Editing a minibinder against a Deinococcus excisionase

The target is an excisionase from Deinococcus, or possibly one domain of it.

Target sequence: MTASFIATPQDQEQLQQMADGLAQVPTDAPVYLQLPGQADPLQVSPLLASVLRASVRELLDGHVISLVVADQDLSTIEAAKLLGMSRPFLVSRFLETGELPFHKVGSHRRIPLKAVLAFRDERAQRLAIADELTREAQEMGLYDL

Starting binder: MDIKNMSPEEKELLFSLITDAAYDIANAVRRVRDGEDPLETGIKKISKITFKLILLIKIYIKFVLN

The predicted pose of the binder on its target:
Amino acid sequence: MTASFIATPQDQEQLQQMADGLAQVPTDAPVYLQLPGQADPLQVSPLLASVLRASVRELLDGHVISLVVADQDLSTIEAAKLLGMSRPFLVSRFLETGELPFHKVGSHRRIPLKAVLAFRDERAQRLAIADELTREAQEMGLYDL
Amino acid sequence: MDIKNMSPEEKELLFSLITDAAYDIANAVRRVRDGEDPLETGIKKISKITFKLILLIKIYIKFVLN
């Protein structure tokens, strides 16, 4: 199940105030909730505090954020969109080759969200390695080789 | 990795990085065609990826094929 959120103009002022306050404290500082009718504030778990900090920044930047349950399956269209590639390429290059696991529900391929996220992270790590190699080549002056 | 002394596994990784870069160029073109990226964004992506691809290929020729 997926829920999507975008900041309205009314939200912008509140989000900016939150961002300003959070910027004044260390990123590992505890976050608390003051609830009506309760004398003591409740400490937000460090996990949810990190989600809050990331969400505030993205919403202020005008982005849509989505809350996605990690144990769900995606369609090929959803997986391709998340990976930033075309659906036909995803199918032919990675699904039909077995490089990204999937199962079928009827005629439709379903890809576990966890598998898509792990695959995305692996590709990002590979890009970082490529960036390092090209930086080294530039420092060596490989153009003259 | 040490580009002057790569293991067989590191040589395979380098080849796959070349393949990845080639795909990323094609995908950048597709994103512009499909309206997902503005033209100027696509040109910048293609230019940067092409430069990286050329350097990766030079590394491969120099240190894997020679």

All structures and outcomes here are computed predictions, and none has been tested by experiment.

Q: Tyr23, in the binder's first helix, rests against the target's Met85 and Phe89. Does Tyr23Leu reduce predicted affinity?

A: Yes, modelled affinity decreases. Leucine touches the target's Phe89 and Arg93, and the binder's Asn27 picks up Phe89. Leucine probably gives up the ring's broad surface without offering the charged arginine anything in return. The starting design remains the template, the best so far, on which each trial is made.

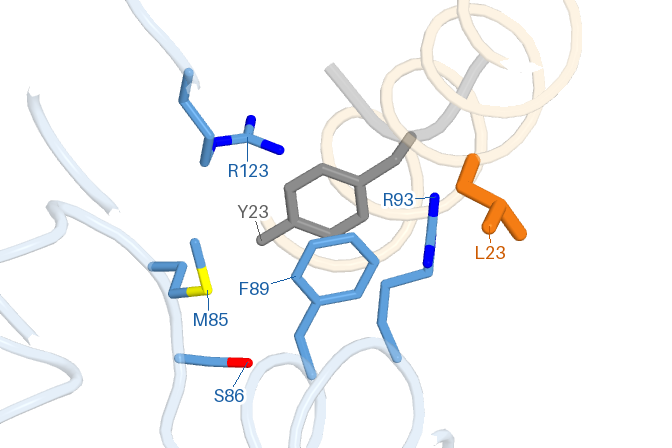
Tyr23Leu near the target's Met85, Phe89 and Arg93, with the old side chain gray, the new one orange and target residues blue. Dashes in these pictures mark polar contacts in a single prediction; a bond that most other predictions lack is treated as absent in the text.

Q: The binder's Leu17, in the first helix, lies against the target's Arg126, Ile129 and Ala130. Assume Leu17Arg is introduced. Is binding predicted to drop?

A: Yes, it is predicted to drop sharply, and the binder can no longer be placed reliably. A positive charge probably suits neither this largely nonpolar patch nor the target's Arg126. Leucine stays.

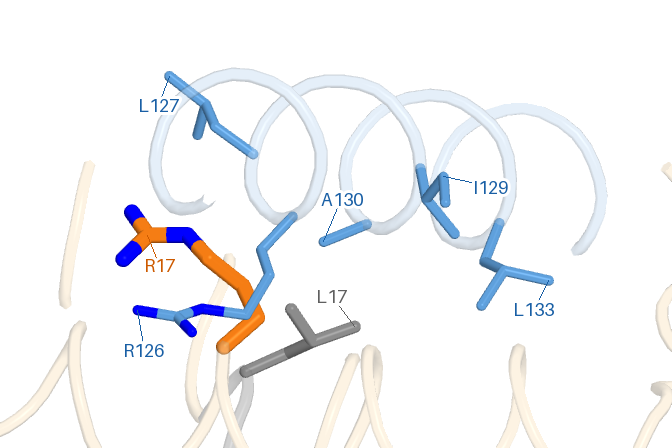
Leu17Arg with the target's Arg126, Ile129 and Ala130.

Q: Next door, the binder's Ser16 hydrogen bonds to the target's Arg126. Is Ser16Trp likely to strengthen binding?

A: No, it is predicted to weaken it. Tryptophan trades the hydrogen bond for contact with the target's Arg93. The binder's Asp20 gains a salt bridge to that arginine, and its Leu56 reaches the target's Ala130, but the bulky ring may be hard to accommodate. Serine stays.

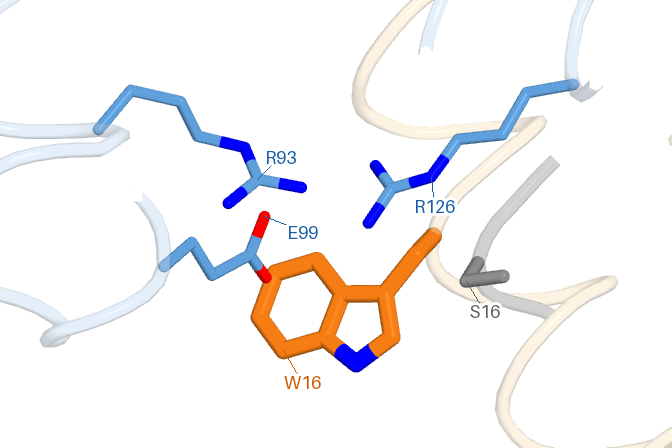
Ser16Trp with the target's Arg93, Glu99 and Arg126.

Q: What is the verdict on Ser16Asn, replacing that same partner of the target's Arg126: a help, a hindrance or neither?

A: Neither, by prediction, so serine stays. Asparagine only grazes the target's Arg93 and Arg126, and the binder's Asp20 again bridges to Arg93. The serine's hydrogen bond thus looks dispensable, which points to size as tryptophan's problem.

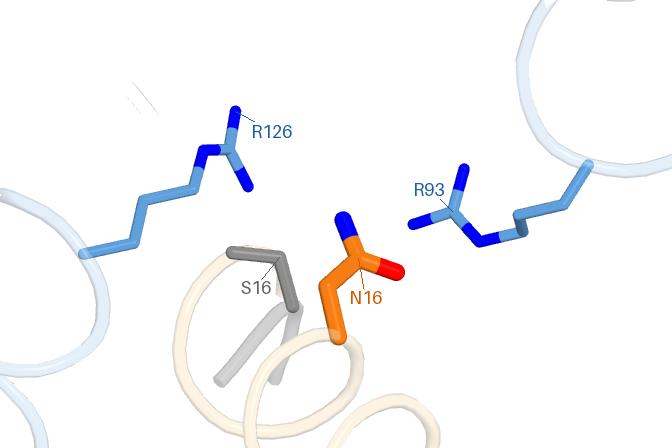
Ser16Asn with the target's Arg93 and Arg126.

Q: Leu56, in the binder's second helix, sits against the target's Leu133 and Thr134. Does Leu56Ile reduce predicted affinity?

A: Yes, computed affinity falls, and the binding arrangement becomes uncertain. Isoleucine is just as large and nonpolar but branches closer to the backbone, so shape may be what matters. The edit is dropped.

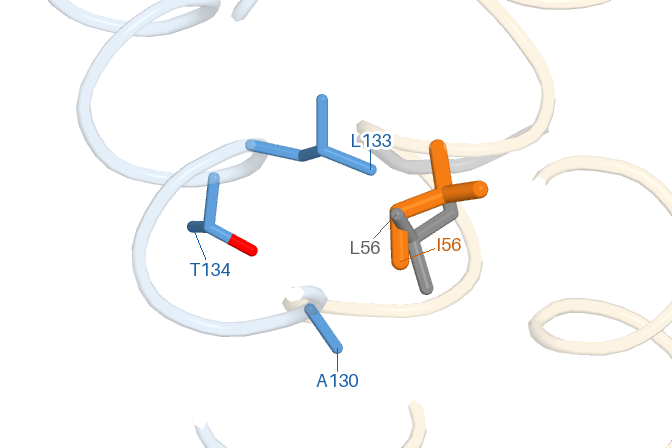
Leu56Ile with the target's Ala130, Leu133 and Thr134.

Q: Assume instead Leu56Phe, at the same spot against the target's Leu133 and Thr134. Is binding predicted to drop?

A: Yes, it is predicted to drop, again without a dependable placement. With both hydrophobic substitutes faring worse, the site appears to favor leucine's particular shape, and the template keeps it.

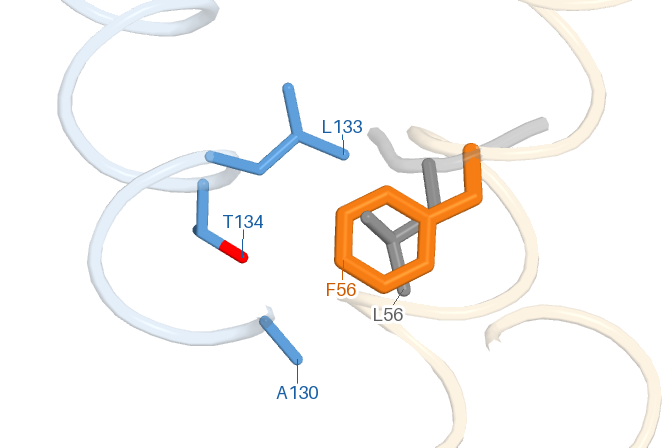
Leu56Phe with the target's Ala130, Leu133 and Thr134.

Q: Leu14, in the binder's first helix, just brushes the target's Leu133. Is Leu14Val likely to strengthen binding?

A: No, it is predicted to be neutral. Valine brushes the same residue, and so marginal a contact probably matters little. The template is unchanged.

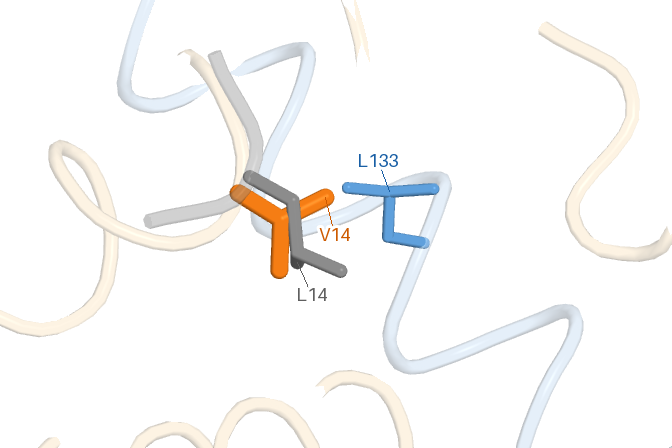
Leu14Val with the target's Leu133.

Q: Back at the binder's Tyr23, against the target's Met85 and Phe89, is Tyr23Asp a help, a hindrance or neither?

A: A predicted help, and it becomes the template. Aspartate touches the target's Phe89 and forms a salt bridge with Arg93. The binder's Asp20 adds a bridge to the target's Arg123, while its Asn27 gains Phe89 and a hydrogen bond to the backbone of Ser86. Leucine also reached Arg93, so the negative charge probably makes the difference.

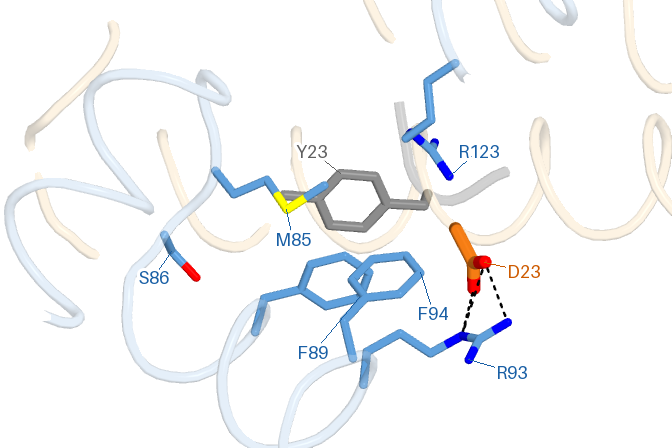
Tyr23Asp with the target's Met85, Ser86, Phe89, Arg93 and Arg123.

Q: The binder's Asp23 meets the target's Phe89 and Arg93, its Arg31 skims Gly84, Met85 and Ser86, and its second-helix Phe51 leans on Gln138. Does Asp23Glu + Arg31Glu + Phe51Met reduce predicted affinity?

A: Yes, modelled affinity decreases, and none is kept. Glu23 holds the bridge but leaves Phe89, Glu31 only skims Ser86, and Met51 finds no lasting partner. The binder's Asp20 loses the target's Arg123, and its Arg30 swaps Phe89 for a hydrogen bond to Ser86. Thinner packing may contribute, but this trial cannot single out an edit.

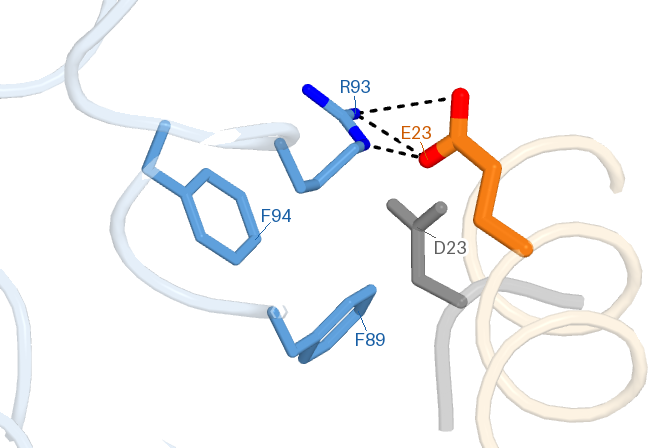
Asp23Glu with the target's Phe89, Arg93 and Phe94.

Q: The binder's first-helix Asn27 hydrogen bonds to the target's backbone at Gly84 and Ser86 and touches Met85 and Phe89. Assume Asn27Asp is introduced. Is binding predicted to drop?

A: No, it is predicted to stay level, and asparagine remains. Aspartate keeps the packing and loses the Gly84 bond, but bonds to both backbone and side chain of Ser86. Some neighboring contacts lapse, including the bridge from the binder's Asp20 to the target's Arg123. Either short polar side chain seems to suit this loop.

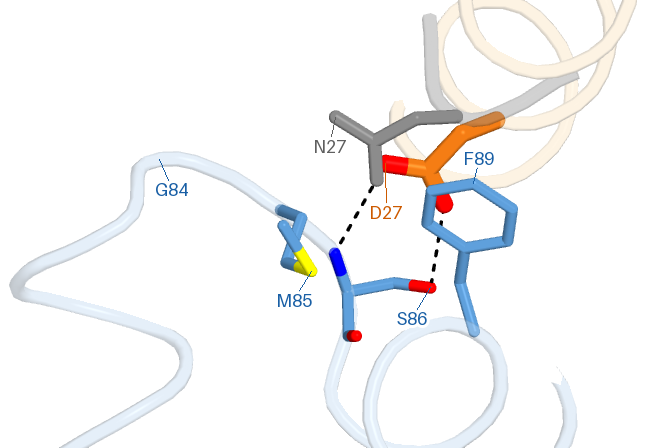
Asn27Asp with the target's Gly84, Met85, Ser86 and Phe89.

Q: Glu36, in a binder loop, lies at the fringe of the target's Met85 and Ser86. Is Glu36Gln likely to strengthen binding?

A: No, the prediction is neutral, so it is not adopted. Glutamine settles against Ser86, the binder's Ile3 gains the target's Leu133, and its Arg30 loses Phe89. Charge probably matters little at this edge.

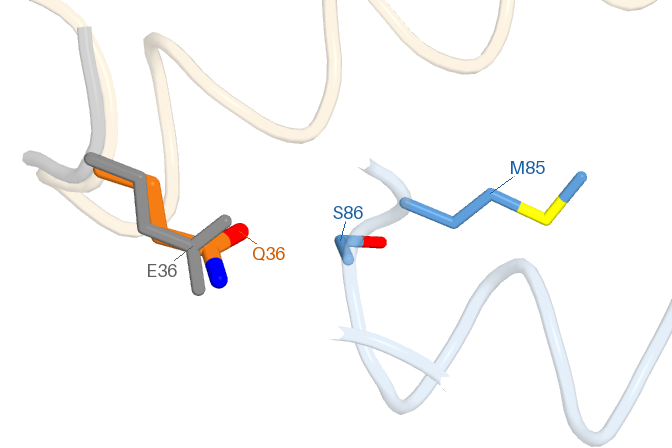
Glu36Gln with the target's Met85 and Ser86.

Q: In the binder's first helix, Leu13 touches the target's Ile129, Asp20 bridges to Arg123 and Arg126, and Arg31 skims Gly84 through Ser86. Is Leu13Pro + Asp20Glu + Arg31Asn a help, a hindrance or neither?

A: A large predicted hindrance, leaving no trustworthy model of the complex. Proline cannot donate the backbone hydrogen bond a helix needs, which makes it a suspect, though the edits are not separated here. All three are discarded.

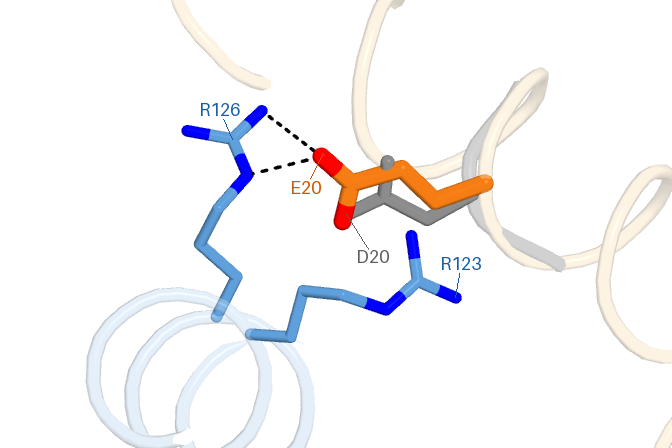
Asp20Glu with the target's Arg123 and Arg126.

Q: The binder's Asp20 pairs with the target's Arg123 and Arg126. Does Asp20Ser reduce predicted affinity?

A: Yes, computed affinity falls steeply. Serine forms neither salt bridge and only just reaches Arg123. A negative charge beside these arginines appears central to the interface, and aspartate stays.

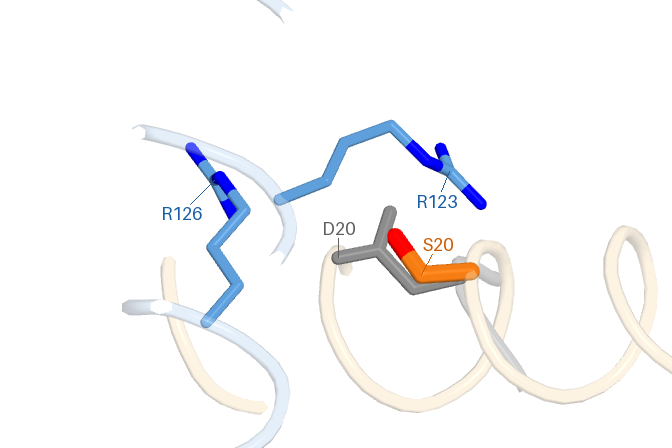
Asp20Ser with the target's Arg123 and Arg126.

Q: Assume Asp20Glu is introduced alone, facing the same two target arginines. Is binding predicted to drop?

A: Yes, it is predicted to drop, though less than with serine. Glutamate bridges only to Arg126, and the binder's Ser16 loses a backbone hydrogen bond to that residue. The extra carbon probably misplaces the charge, so aspartate stays. The milder loss also suggests that the proline trial's other edits added to its decline.

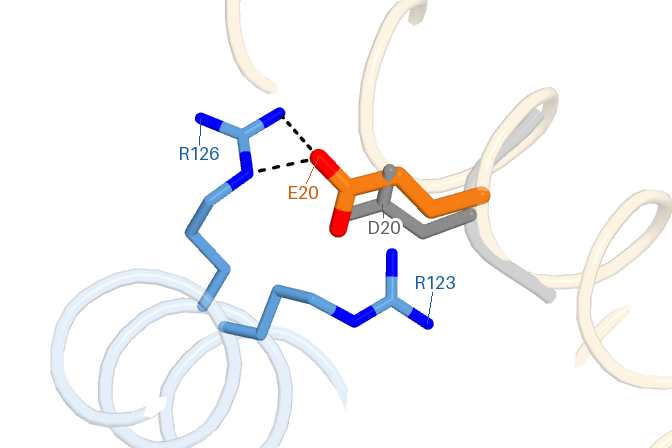
Asp20Glu alone with the target's Arg123 and Arg126.

Q: Ile59, in the binder's second helix, nestles against the target's Leu133 and Ala137. Is Ile59Leu likely to strengthen binding?

A: No, it is expected to be neutral. Leucine keeps both contacts, so this spot seems less particular about branching than binder position 56. Isoleucine remains.

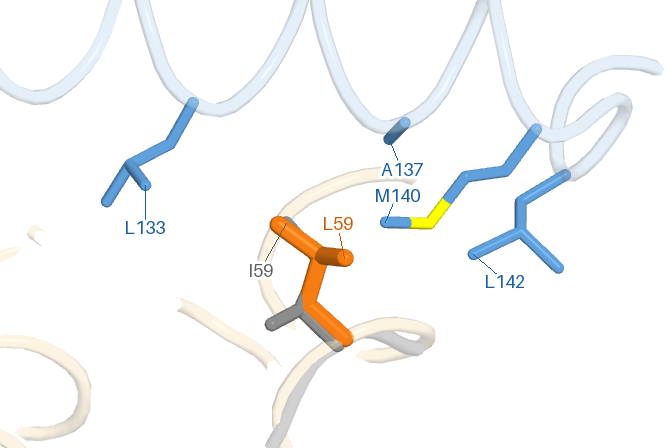
Ile59Leu with the target's Leu133, Ala137, Met140 and Leu142.

Q: With the binder's Asp23 touching the target's Phe89 and bridging to Arg93, is Asp23Glu alone a help, a hindrance or neither?

A: A predicted hindrance, so aspartate stays. Glutamate keeps both partners, but the binder's Asp20 loses the target's Arg123. That bridge also lapsed with the neutral Asn27Asp, so the contacts do not fully explain the result. The shorter acid may simply fit better.

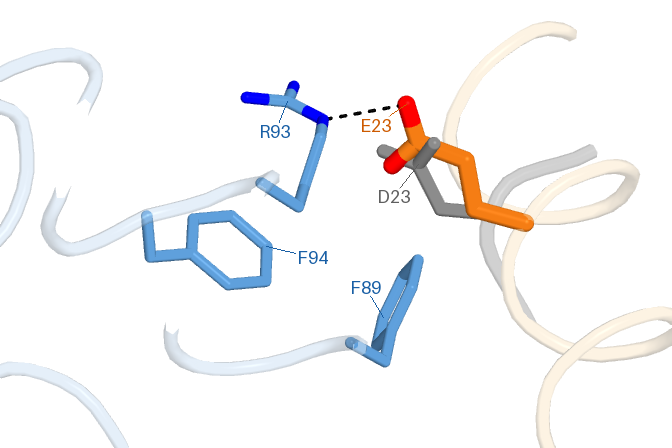
Asp23Glu alone with the target's Phe89, Arg93 and Phe94.

Q: The binder's Ala26 touches the target's Phe89, its Asn27 bonds to the backbone of Gly84 and Ser86, and its Ile59 meets Leu133 and Ala137. Does Ala26Lys + Asn27Gln + Ile59Leu reduce predicted affinity?

A: Yes, modelled affinity decreases, and the template stands. Lys26 makes no stable contact, Gln27 keeps its packing but loses both hydrogen bonds, and Leu59 adds the target's Leu142. The binder's Asp20 and Arg30 also lose Arg123 and Phe89, respectively. Ile59Leu was neutral alone, so the cost probably comes from one or both of the others.

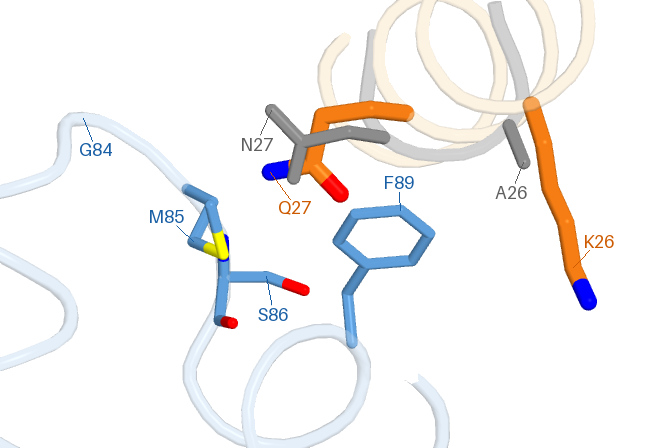
Asn27Gln and Ala26Lys with the target's Gly84, Met85, Ser86 and Phe89.

Q: Assume Ala26Val is introduced, where the binder's first helix meets the target's Phe89. Is binding predicted to drop?

A: No, it is predicted to rise, and valine joins the template. No new partner appears, but valine's two methyl groups plausibly cover more of the aromatic ring than alanine can.

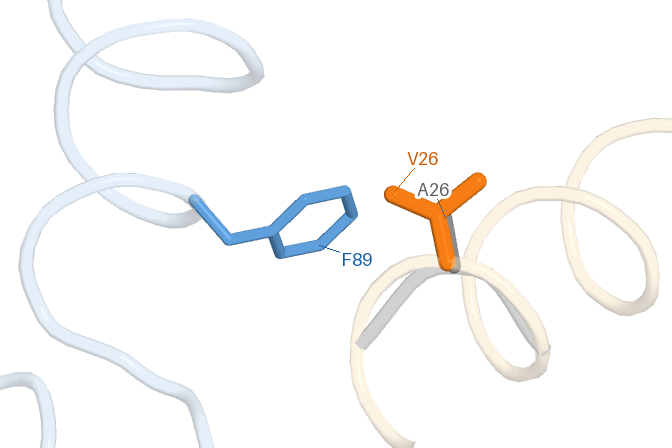
Ala26Val with the target's Phe89.

Q: The binder's first-helix Thr19 has no regular partner. In its second helix, Lys52 bridges to the target's Asp131 and touches Thr134, while Lys58 rests on the target's Tyr143 and bonds to its backbone. Is Thr19Glu + Lys52Arg + Lys58Asn likely to strengthen binding?

A: Yes, it is predicted to, and all three are kept. Glu19 still has no partner, and Arg52 trades lysine's contacts for the target's Leu127. Asn58 hydrogen bonds to the target's backbone at Leu142, Tyr143 and Asp144 and touches Leu145. The binder's Leu55 and Phe63 gain the target's Ala137 and Met140, respectively. An amide, able to donate and accept hydrogen bonds, may suit the target's exposed tail, but no edit can be credited alone.

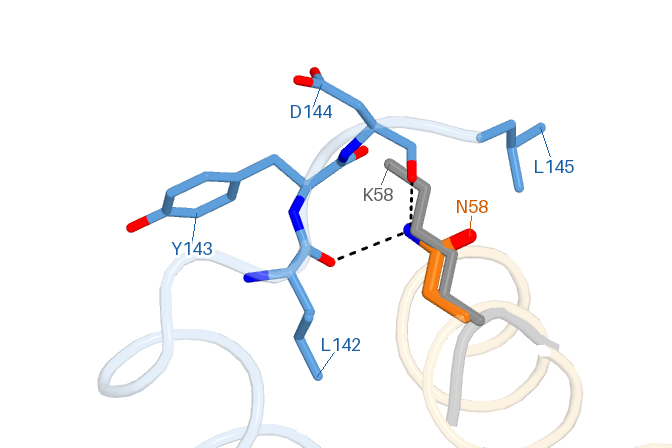
Lys58Asn with the target's Leu142, Tyr143, Asp144 and Leu145.

The best design carries Thr19Glu + Tyr23Asp + Ala26Val + Lys52Arg + Lys58Asn. It is predicted to bind far better than the start, with a confidently modelled interface.

Final binder: MDIKNMSPEEKELLFSLIEDAADDIVNAVRRVRDGEDPLETGIKKISKITFRLILLINIYIKFVLN

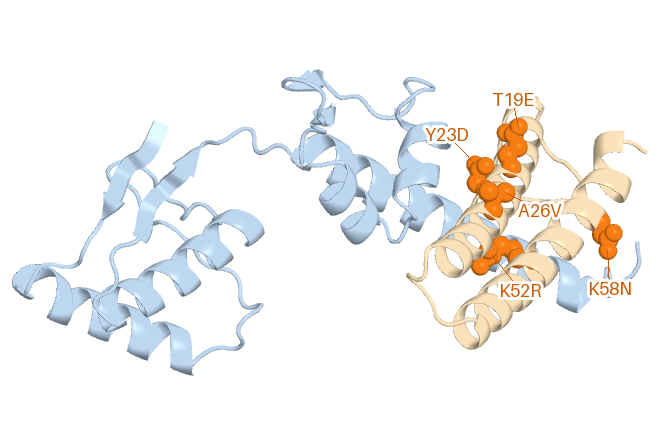
The final complex, with the target pale blue, the binder pale orange and side chains that differ from the start as orange spheres.

Against this target, the predictions favor short acids facing its arginines. The binder's Asp20 pairs with the target's Arg126, Asp23 with Arg93, and Asp24, never varied, with Arg123. Near the target's Phe89 and its Gly84 to Ser86 loop, they favor valine at binder position 26 and asparagine or aspartate at 27.

Along the target's helix from Ile129 to Ala137, the predictions favor nonpolar side chains: leucine at binder positions 17 and 56, and isoleucine or leucine at 59, with Leu13 and Leu55 alongside. Asn58 engages the target's tail, though it was favored only together with Glu19 and Arg52.

In the binder, the predictions argue against removing the charge at 20, lengthening the acids at 20 or 23, putting arginine at 17 or tryptophan at 16, and reshaping Leu56. Proline within the first helix is probably also best avoided.